Substitutions in a minibinder against a Streptomyces chitin-binding domain protein

The target is a chitin-binding type-2 domain-containing protein from Streptomyces, with this sequence: MTFLRNAAAAAAIAITTLAGLAAPAGADPAPKTAEAQATSTDGQSKTSTAGLSSSLFANTPVQRASSSAKPELAAANCWNGRTSGGRNFFMTCRARSYHVYVDCTNGRHLFPETFSGQWNFRLTCPAGTRAVWGGSW

The binder has 69 residues and starts as: NERERAERILDRIDEIMDRIFDALLALVKLESSSSSSSAKRRIKRARRHLTSALEELGDLAQEIIEANQ

A model of the two together, with the target as the first chain:
């Protein structure tokens, strides 16, 4: 006796795109904020935003991310810095307590979120700008 | 020329790294919504592999930059 199991295709209810309002090309205002997206080795994620740094913070000390795959001890908090001229800057950072920043063609964005431990970052400059470099502060 | 070819390769690497980062963000959400410790361990391993891939692609990009200075 051979039994055939018919897999009734459950109607795949495509999640209705309440974001199905596809933004018209070129219609969105260009925000002057950068975004930081981070994932930790512990399985956490954070997002943060930062506007242009004001002149009151122009002298904030920063440490540029190394472009090398792995920094020597005490050389830099951040390594693997990378961009190819788009809006994104990628890096990995590790320290007990730190903040990150990205320099964009419109200026420096200092992120107020405090990080601890090792995180992988994608820092995205505002639309209409490009990433120059980034690091910690 | 060779410089332009290197720039196109670096752009492709950047696109791939961007997609890997999206996957890392999605895996973090998946891990947080899982109730199974064995599923969380598998997802954590997958995140470690993707993190290693980001590091390797960063290394590759640096080698290409240095080779075309």
């Amino acid at each position: 006796m051979t039994f055939l199991r018919n897999a009734a295709a459950a109607a795949a209810i495509a999640i209705t795109t309440l974001a199905g309002l596809a933004a018209p090309a070129g219609a969105d205002p260009a925000p002057k904020t950068a975004e930081a997206q981070a994932t930790s080795t512990d399985g956490q994620s954070k997002t943060s935003t930062a506007g242009l740094s004001s002149s009151l913070f122009a002298n904030t000390p920063v440490q540029r991310a190394s472009s090398s795959a792995k920094p020597e001890l005490a050389a830099a908090n951040c390594w693997n810095g990378r961009t190819s001229g788009g809006r994104n800057f990628f890096m990995t950072c590790r320290a007990r307590s730190y903040h990150v920043y990205v320099d964009c063609t419109n200026g420096r964005h200092l992120f107020p979120e405090t990080f601890s431990g090792q995180w992988n970052f994608r820092l995205t400059c505002p639309a209409g700008t490009r990433a120059v470099w980034g690091g910690s502060w | 020329n060779e410089r332009e070819r290197a720039e196109r390769i670096l752009d492709r690497i950047d696109e791939i790294m961007d997609r890997i980062f999206d996957a890392l963000l999605a895996l973090v959400k998946l891990e947080s919504s899982s109730s199974s410790s064995s599923a969380k361990r598998r997802i954590k391993r997958a995140r470690r592999h993707l993190t290693s891939a980001l590091e390797e692609l960063g290394d590759l990009a640096q080698e290409i930059i240095e080779a075309n200075q």

The site spans strand residues of the target, including Gln37, Thr39, Phe90 and Asn120 to Arg122, and loop residues such as Thr41, Asn80 and Arg82. Every structure and binding effect described here is inferred by computation, and none has been measured. Each mutant is built from and compared with the template, the best design so far. Substituted residues always belong to the binder.

1. Problem: On helix 1, Phe21 nestles among target Gln37 to Thr39, Phe90 and Asn120 to Arg122, while Leu25 rests on target Gln37 and Thr39. What does p.Phe21Asp + p.Leu25Phe do? Solution: The pair is computed to be strongly unfavorable, and no reliable pose emerges. A small, charged side chain probably cannot replace the enclosed ring, although the two substitutions are not separated here.

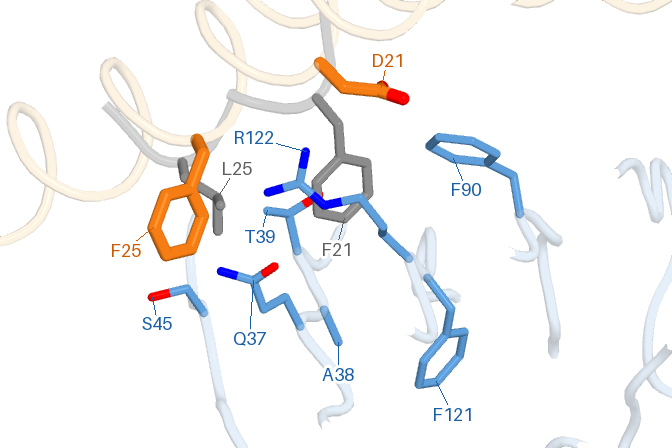
Substitutions p.Phe21Asp + p.Leu25Phe are laid onto the earlier pose near target Gln37 and Phe90, with old side chains gray, new ones orange and target residues blue. Each close-up shows one of several predicted models, with close polar atoms joined by dashes; the description keeps to bonds found in a majority of the models.

2. Problem: Phe21 lies against target Phe90, Phe121 and their neighbors. How does p.Phe21Pro fare alone? Solution: It is computed to be strongly unfavorable. The binder cannot be placed with confidence, plausibly because proline both removes the aromatic surface and disturbs the helix.

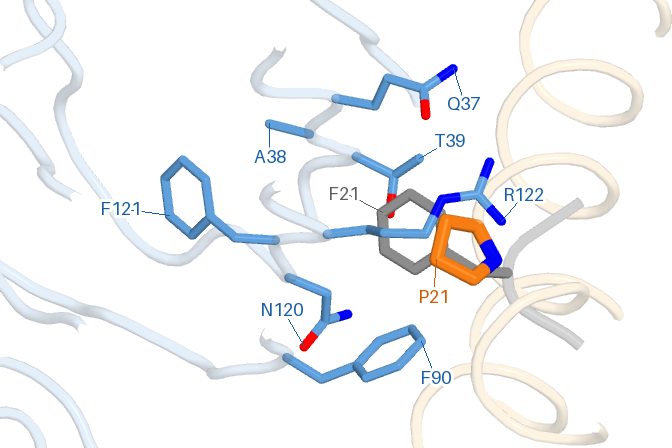
Substitution p.Phe21Pro is overlaid on the earlier pose beside target Phe90 and Phe121.

3. Problem: Leu25 meets target Gln37 and Thr39, and Glu31 grazes target Gly43. What follows from p.Leu25Phe + p.Glu31His? Solution: Computed to be strongly favorable, this mutant becomes the template. Phe25 spreads over target Gln37 and Ser45 to Thr47, while His31 has no lasting contact. Binder Thr51 gains packing with target Thr39, and binder Glu55 and Gln62 gain hydrogen bonds to target Thr41 and the Ser67 backbone, respectively. The ring's wider coverage of the strands may help, but its effect is not isolated.

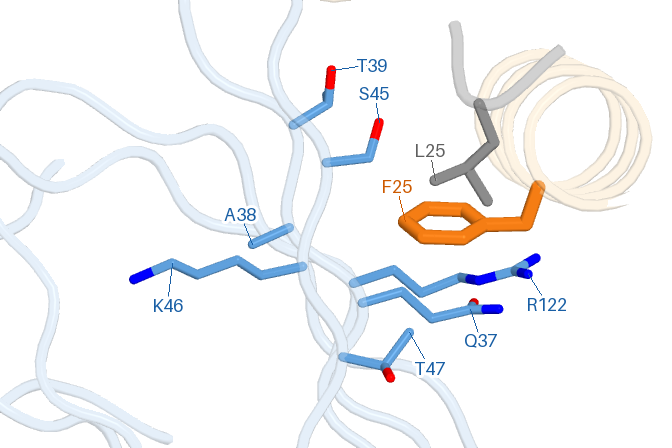
Substitution p.Leu25Phe appears with target Gln37 and Ser45 to Thr47.

4. Problem: Ser32, on helix 1, makes no consistent contact with the target. Does p.Ser32Glu matter? Solution: It is computed to be favorable and is carried forward. Glu32 also stays clear of the target, and binder Gln62 loses its hydrogen bond to the target Ser67 backbone, so the contacts do not explain the gain.

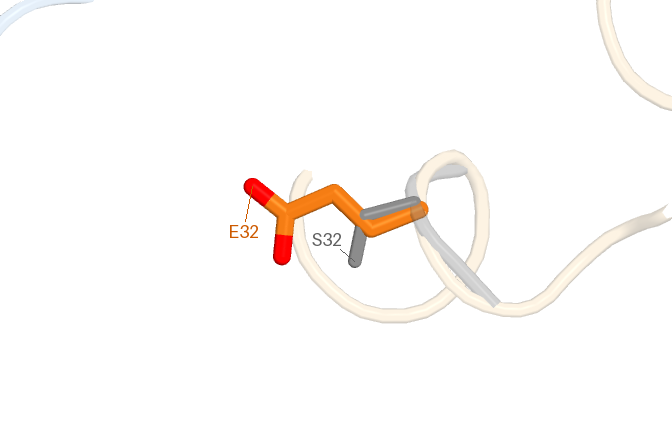
Substitution p.Ser32Glu is shown with the old binder laid onto the new pose and no target residue close enough to draw.

5. Problem: Arg19 has no regular target partner. On helix 2, Gly58 brushes target Asn80, Asp59 hydrogen-bonds to it, and Ala61 sits against target Arg82. What comes of p.Arg19Glu + p.Gly58Tyr + p.Asp59Glu + p.Ala61Gln? Solution: The set is computed to be unfavorable. Tyr58 reaches target Asn80 and Asn120, but Glu59 disengages, Gln61 only skims target Arg82, and binder Phe21 loses target Asn120. These losses may outweigh the added packing.

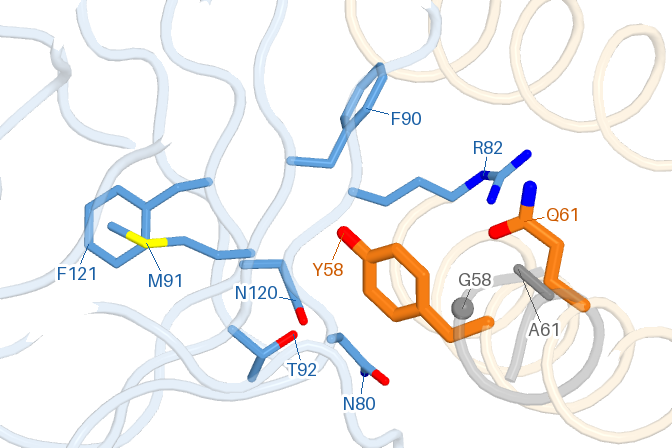
Substitutions p.Gly58Tyr + p.Ala61Gln appear near target Asn80, Arg82 and Asn120.

6. Problem: Ala23 is outside the interface, while Phe25 covers target Gln37, Ser45 and Thr47. How does p.Ala23Asn + p.Phe25Leu compare? Solution: This mutant is computed to be strongly unfavorable. Asn23 remains uninvolved, Leu25 only grazes target Gln37 and Arg122, and binder Arg47 loses its hydrogen bond to target Ser45. Leucine seems too small to span this patch.

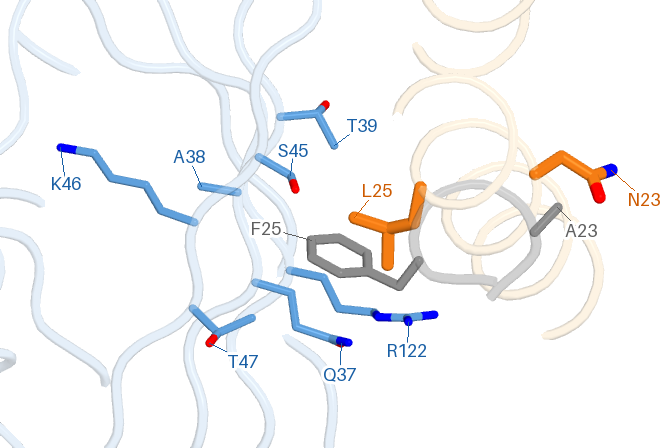
Substitutions p.Ala23Asn + p.Phe25Leu are drawn with target Gln37, Ser45 and Thr47.

7. Problem: Phe21 is surrounded by target Gln37, Thr39, Phe90 and Asn120 to Arg122, and Ile65 lightly touches target Arg82. What does p.Phe21Ser + p.Ile65Glu bring? Solution: The change is computed to be strongly unfavorable and leaves no trustworthy pose. Serine likely leaves the ring's space unfilled, though Glu65 may contribute.

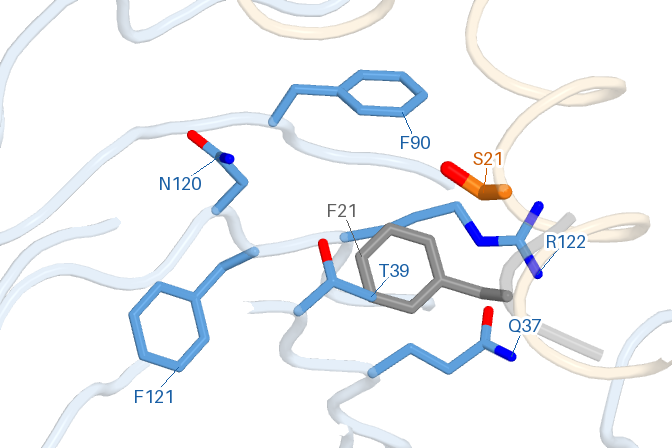
Substitution p.Phe21Ser is seen with target Thr39, Phe90 and Arg122.

8. Problem: Leu24 leans on target Thr39, which also borders binder Phe21. What happens with p.Phe21Glu + p.Leu24Gln? Solution: Together they are computed to be strongly unfavorable, with no dependable placement. Burying charged and polar groups in place of two hydrophobic ones presumably costs too much.

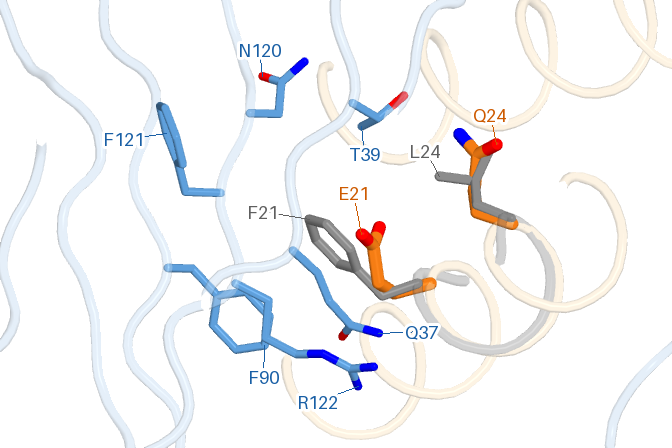
Substitutions p.Phe21Glu + p.Leu24Gln are laid onto the earlier pose by target Thr39 and Phe90.

9. Problem: Asp18 hydrogen-bonds to target Asn88, touches target Phe90 and forms a salt bridge with target Arg122. Asp11 skims target Ser84, Ala23 has no partner, and Phe25 covers target Gln37, Ser45 and Thr47. What is the effect of p.Asp11Gln + p.Asp18Tyr + p.Ala23Phe + p.Phe25Gln? Solution: It is computed to be strongly unfavorable. Tyr18 lies against target Asn88 and Arg122, keeping a backbone hydrogen bond but no salt bridge, and Gln25 scarcely reaches the strands. Contacts at binder positions 11 and 23 are unchanged. The lost charge pair and the missing Phe25 ring probably both count.

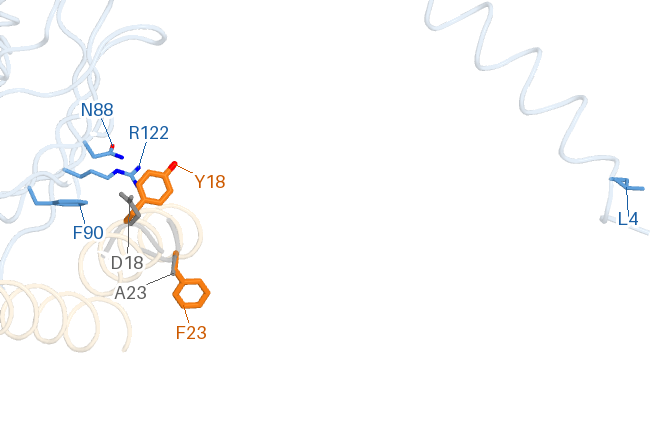
Substitutions p.Asp18Tyr + p.Ala23Phe appear with target Asn88, Phe90 and Arg122.

10. Problem: Phe21 presses against target Phe90 and Phe121, among others. How does p.Phe21His fare? Solution: Histidine is computed to be strongly unfavorable and yields no convincing pose. Its ring is smaller and more polar, which suggests that aromatic character alone is not enough.

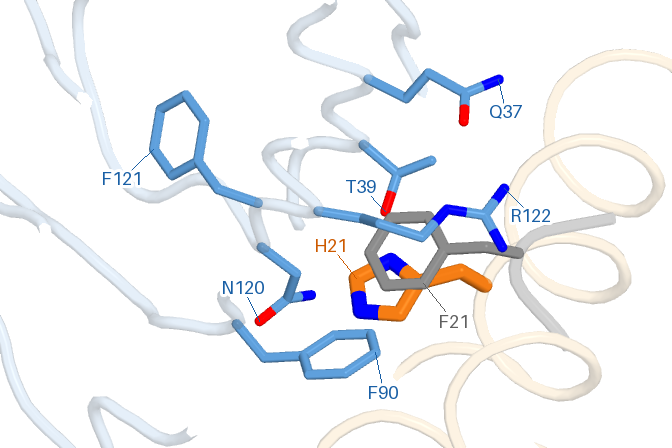
Substitution p.Phe21His is shown beside target Phe90 and Phe121.

11. Problem: Phe21 contacts target Thr39, Phe90 and their neighbors, and Arg48 rests on target Asp42. Glu55 hydrogen-bonds to target Thr41 and Asn120, and Gly58 brushes target Asn80. What results from p.Phe21Tyr + p.Arg48His + p.Glu55Gln + p.Gly58Leu? Solution: The combination is computed to be strongly unfavorable. Tyr21 hydrogen-bonds to the backbone of target Asn120 and Phe121 but leaves target Thr39. His48 disengages, and Gln55 and Leu58 make only glancing contacts. The added hydroxyl may shift the ring, while the lost Glu55 bonds could also matter.

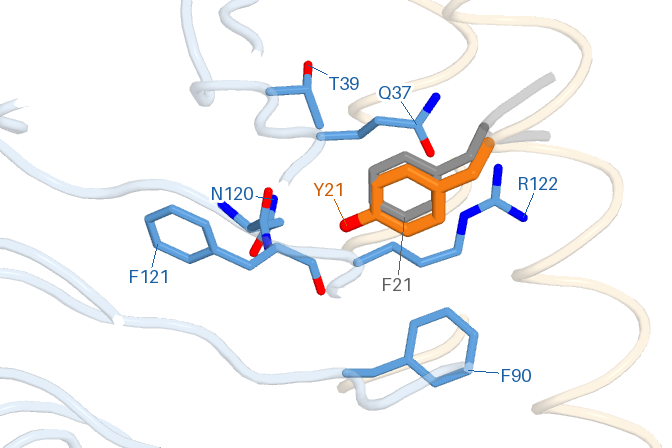
Substitution p.Phe21Tyr is drawn with target Thr39, Asn120 and Phe121.

12. Problem: Phe25 lies across target Gln37, Ser45 and Thr47, and Asp59 hydrogen-bonds to target Asn80. What about p.Phe25Gln + p.Asp59Asn? Solution: The pair is computed to be unfavorable. Both new side chains merely brush the target. Binder Phe21 gains a backbone hydrogen bond with target Gln37, apparently too little to offset the lost packing and the lost Asp59 bond.

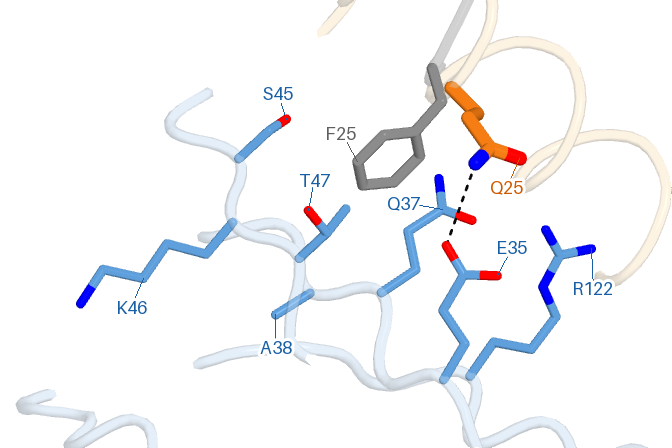
Substitution p.Phe25Gln appears near target Gln37, Ser45 and Thr47.

13. Problem: Glu55, on helix 2, hydrogen-bonds to target Thr41 and Asn120 and packs against the latter. What does p.Glu55Asp do? Solution: The shorter acid is computed to be unfavorable. Asp55 keeps only the hydrogen bond to target Asn120, although other helix 2 residues gain packing. Since the charge is unchanged, reach probably matters here.

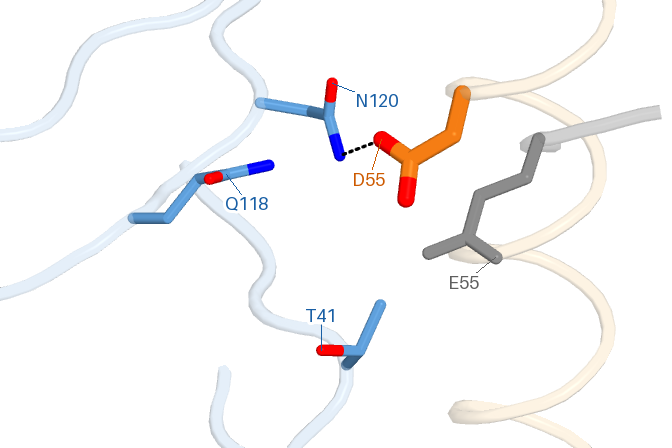
Substitution p.Glu55Asp is seen with target Thr41, Gln118 and Asn120.

14. Problem: Leu10 has no persistent target contact, while Asp18 engages target Asn88, Phe90 and Arg122. How does p.Leu10Arg + p.Asp18Leu compare? Solution: This mutant is computed to be unfavorable. Arg10 meets target Arg82, and Leu18 retains all three neighbors but forms no hydrogen bonds or salt bridge. Packing seems a poor replacement for these polar links, and the two arginines may also repel.

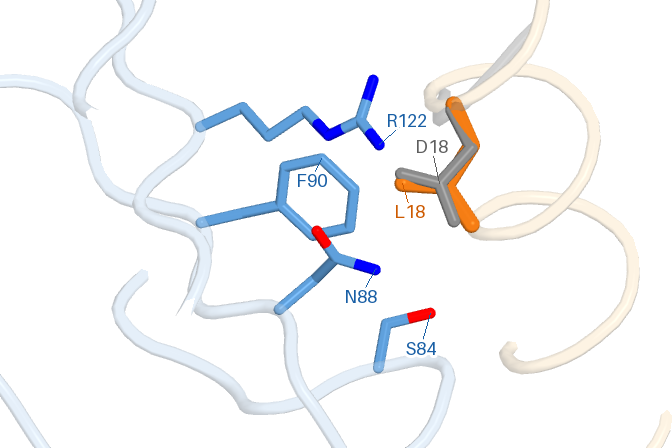
Substitution p.Asp18Leu is shown with target Asn88, Phe90 and Arg122.

15. Problem: Leu10 lacks a stable partner, Leu24 rests on target Thr39, Arg48 meets target Asp42, and Leu54 grazes target Thr39. What follows from p.Leu10Val + p.Leu24Val + p.Arg48Lys + p.Leu54Ile? Solution: Computed to be favorable, the set enters the template. Val10 skims target Arg82, Val24 keeps target Thr39, Lys48 adds target Gly43, and Ile54 settles against target Asn120. Binder Asp14, Phe25 and Lys44 gain packing, though Glu55 loses its hydrogen bond to target Thr41. These conservative changes may jointly improve the fit, but none can be singled out.

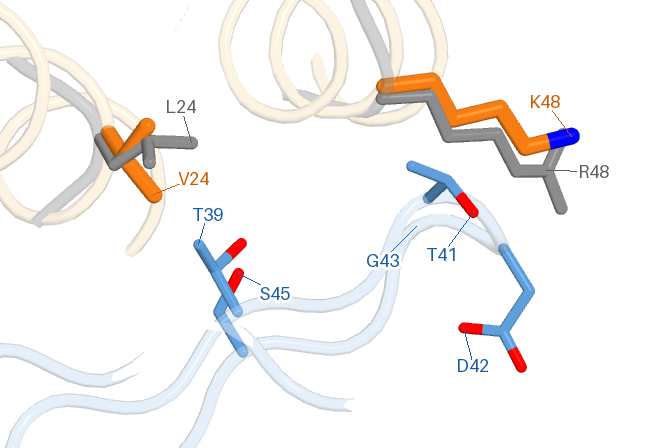
Substitutions p.Leu24Val + p.Arg48Lys appear near target Thr39, Asp42 and Gly43, with the old binder laid onto the new pose.

16. Problem: Phe21 sits against target Phe90 and Asn120 to Arg122, and Asp22 forms a salt bridge with target Arg122. Arg47 hydrogen-bonds to target Ser45 and the Gly43 backbone, and Ser52 brushes target Thr41. What comes of p.Phe21Tyr + p.Asp22Glu + p.Arg47Leu + p.Ser52Arg? Solution: The result is computed to be strongly unfavorable. Tyr21 hydrogen-bonds to the target Phe121 backbone, but Glu22 loses the salt bridge, Leu47 loses the hydrogen bonds, and Arg52 finds no partner. Packing with target Thr39 and Gly43 also recedes. Several losses probably add up.

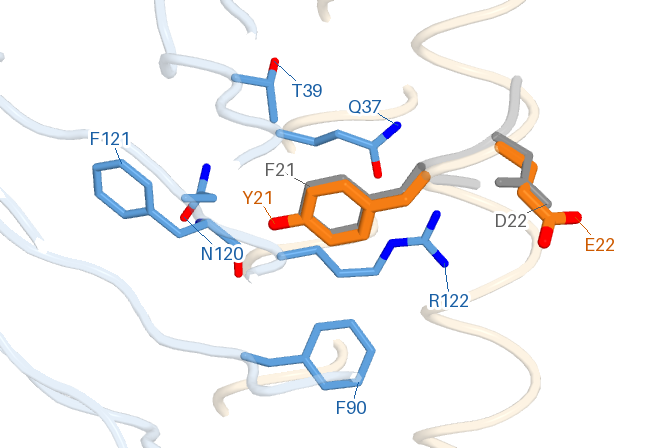
Substitutions p.Phe21Tyr + p.Asp22Glu are drawn with target Phe90, Phe121 and Arg122.

The best design is mutant 15, computed to be strongly favorable relative to the start. It carries p.Leu10Val + p.Leu24Val + p.Leu25Phe + p.Glu31His + p.Ser32Glu + p.Arg48Lys + p.Leu54Ile, giving: NERERAERIVDRIDEIMDRIFDAVFALVKLHESSSSSSAKRRIKRARKHLTSAIEELGDLAQEIIEANQ

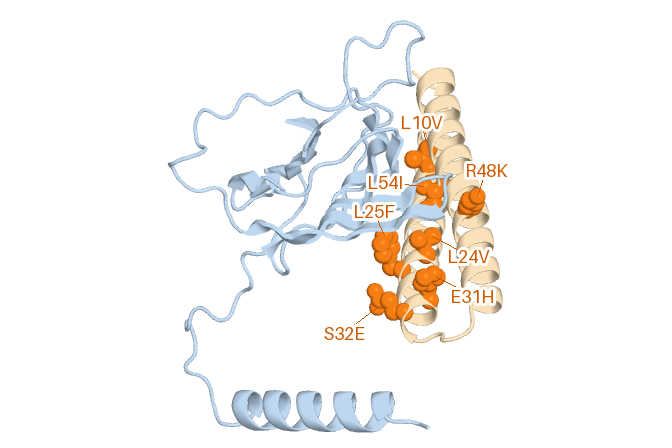
The final complex shows the target in pale blue and the binder in pale orange, with side chains that differ from the start as orange spheres.

Against this target, the predictions favor two phenylalanines on binder helix 1: Phe21 against target Phe90 and Asn120 to Arg122, and Phe25 across target Gln37 and Ser45 to Thr47. Beside them, binder Asp18 and Asp22 pair with target Arg122, and binder Asp14 with target Arg82. On helix 2, the favored design has polar side chains of suitable reach: Arg47 for target Gly43 and Ser45, Glu55 for target Asn120, and Asp59 for target Asn80. Branched hydrophobic residues fit binder positions 24 and 54, and Glu32 is favored without an evident contact.

The predictions argue against replacing Phe21, even with histidine or tyrosine, against leucine or glutamine at binder position 25, against removing the charge of Asp18, and against shortening Glu55. The evidence is most direct at positions 21 and 55, where single substitutions isolate the effect.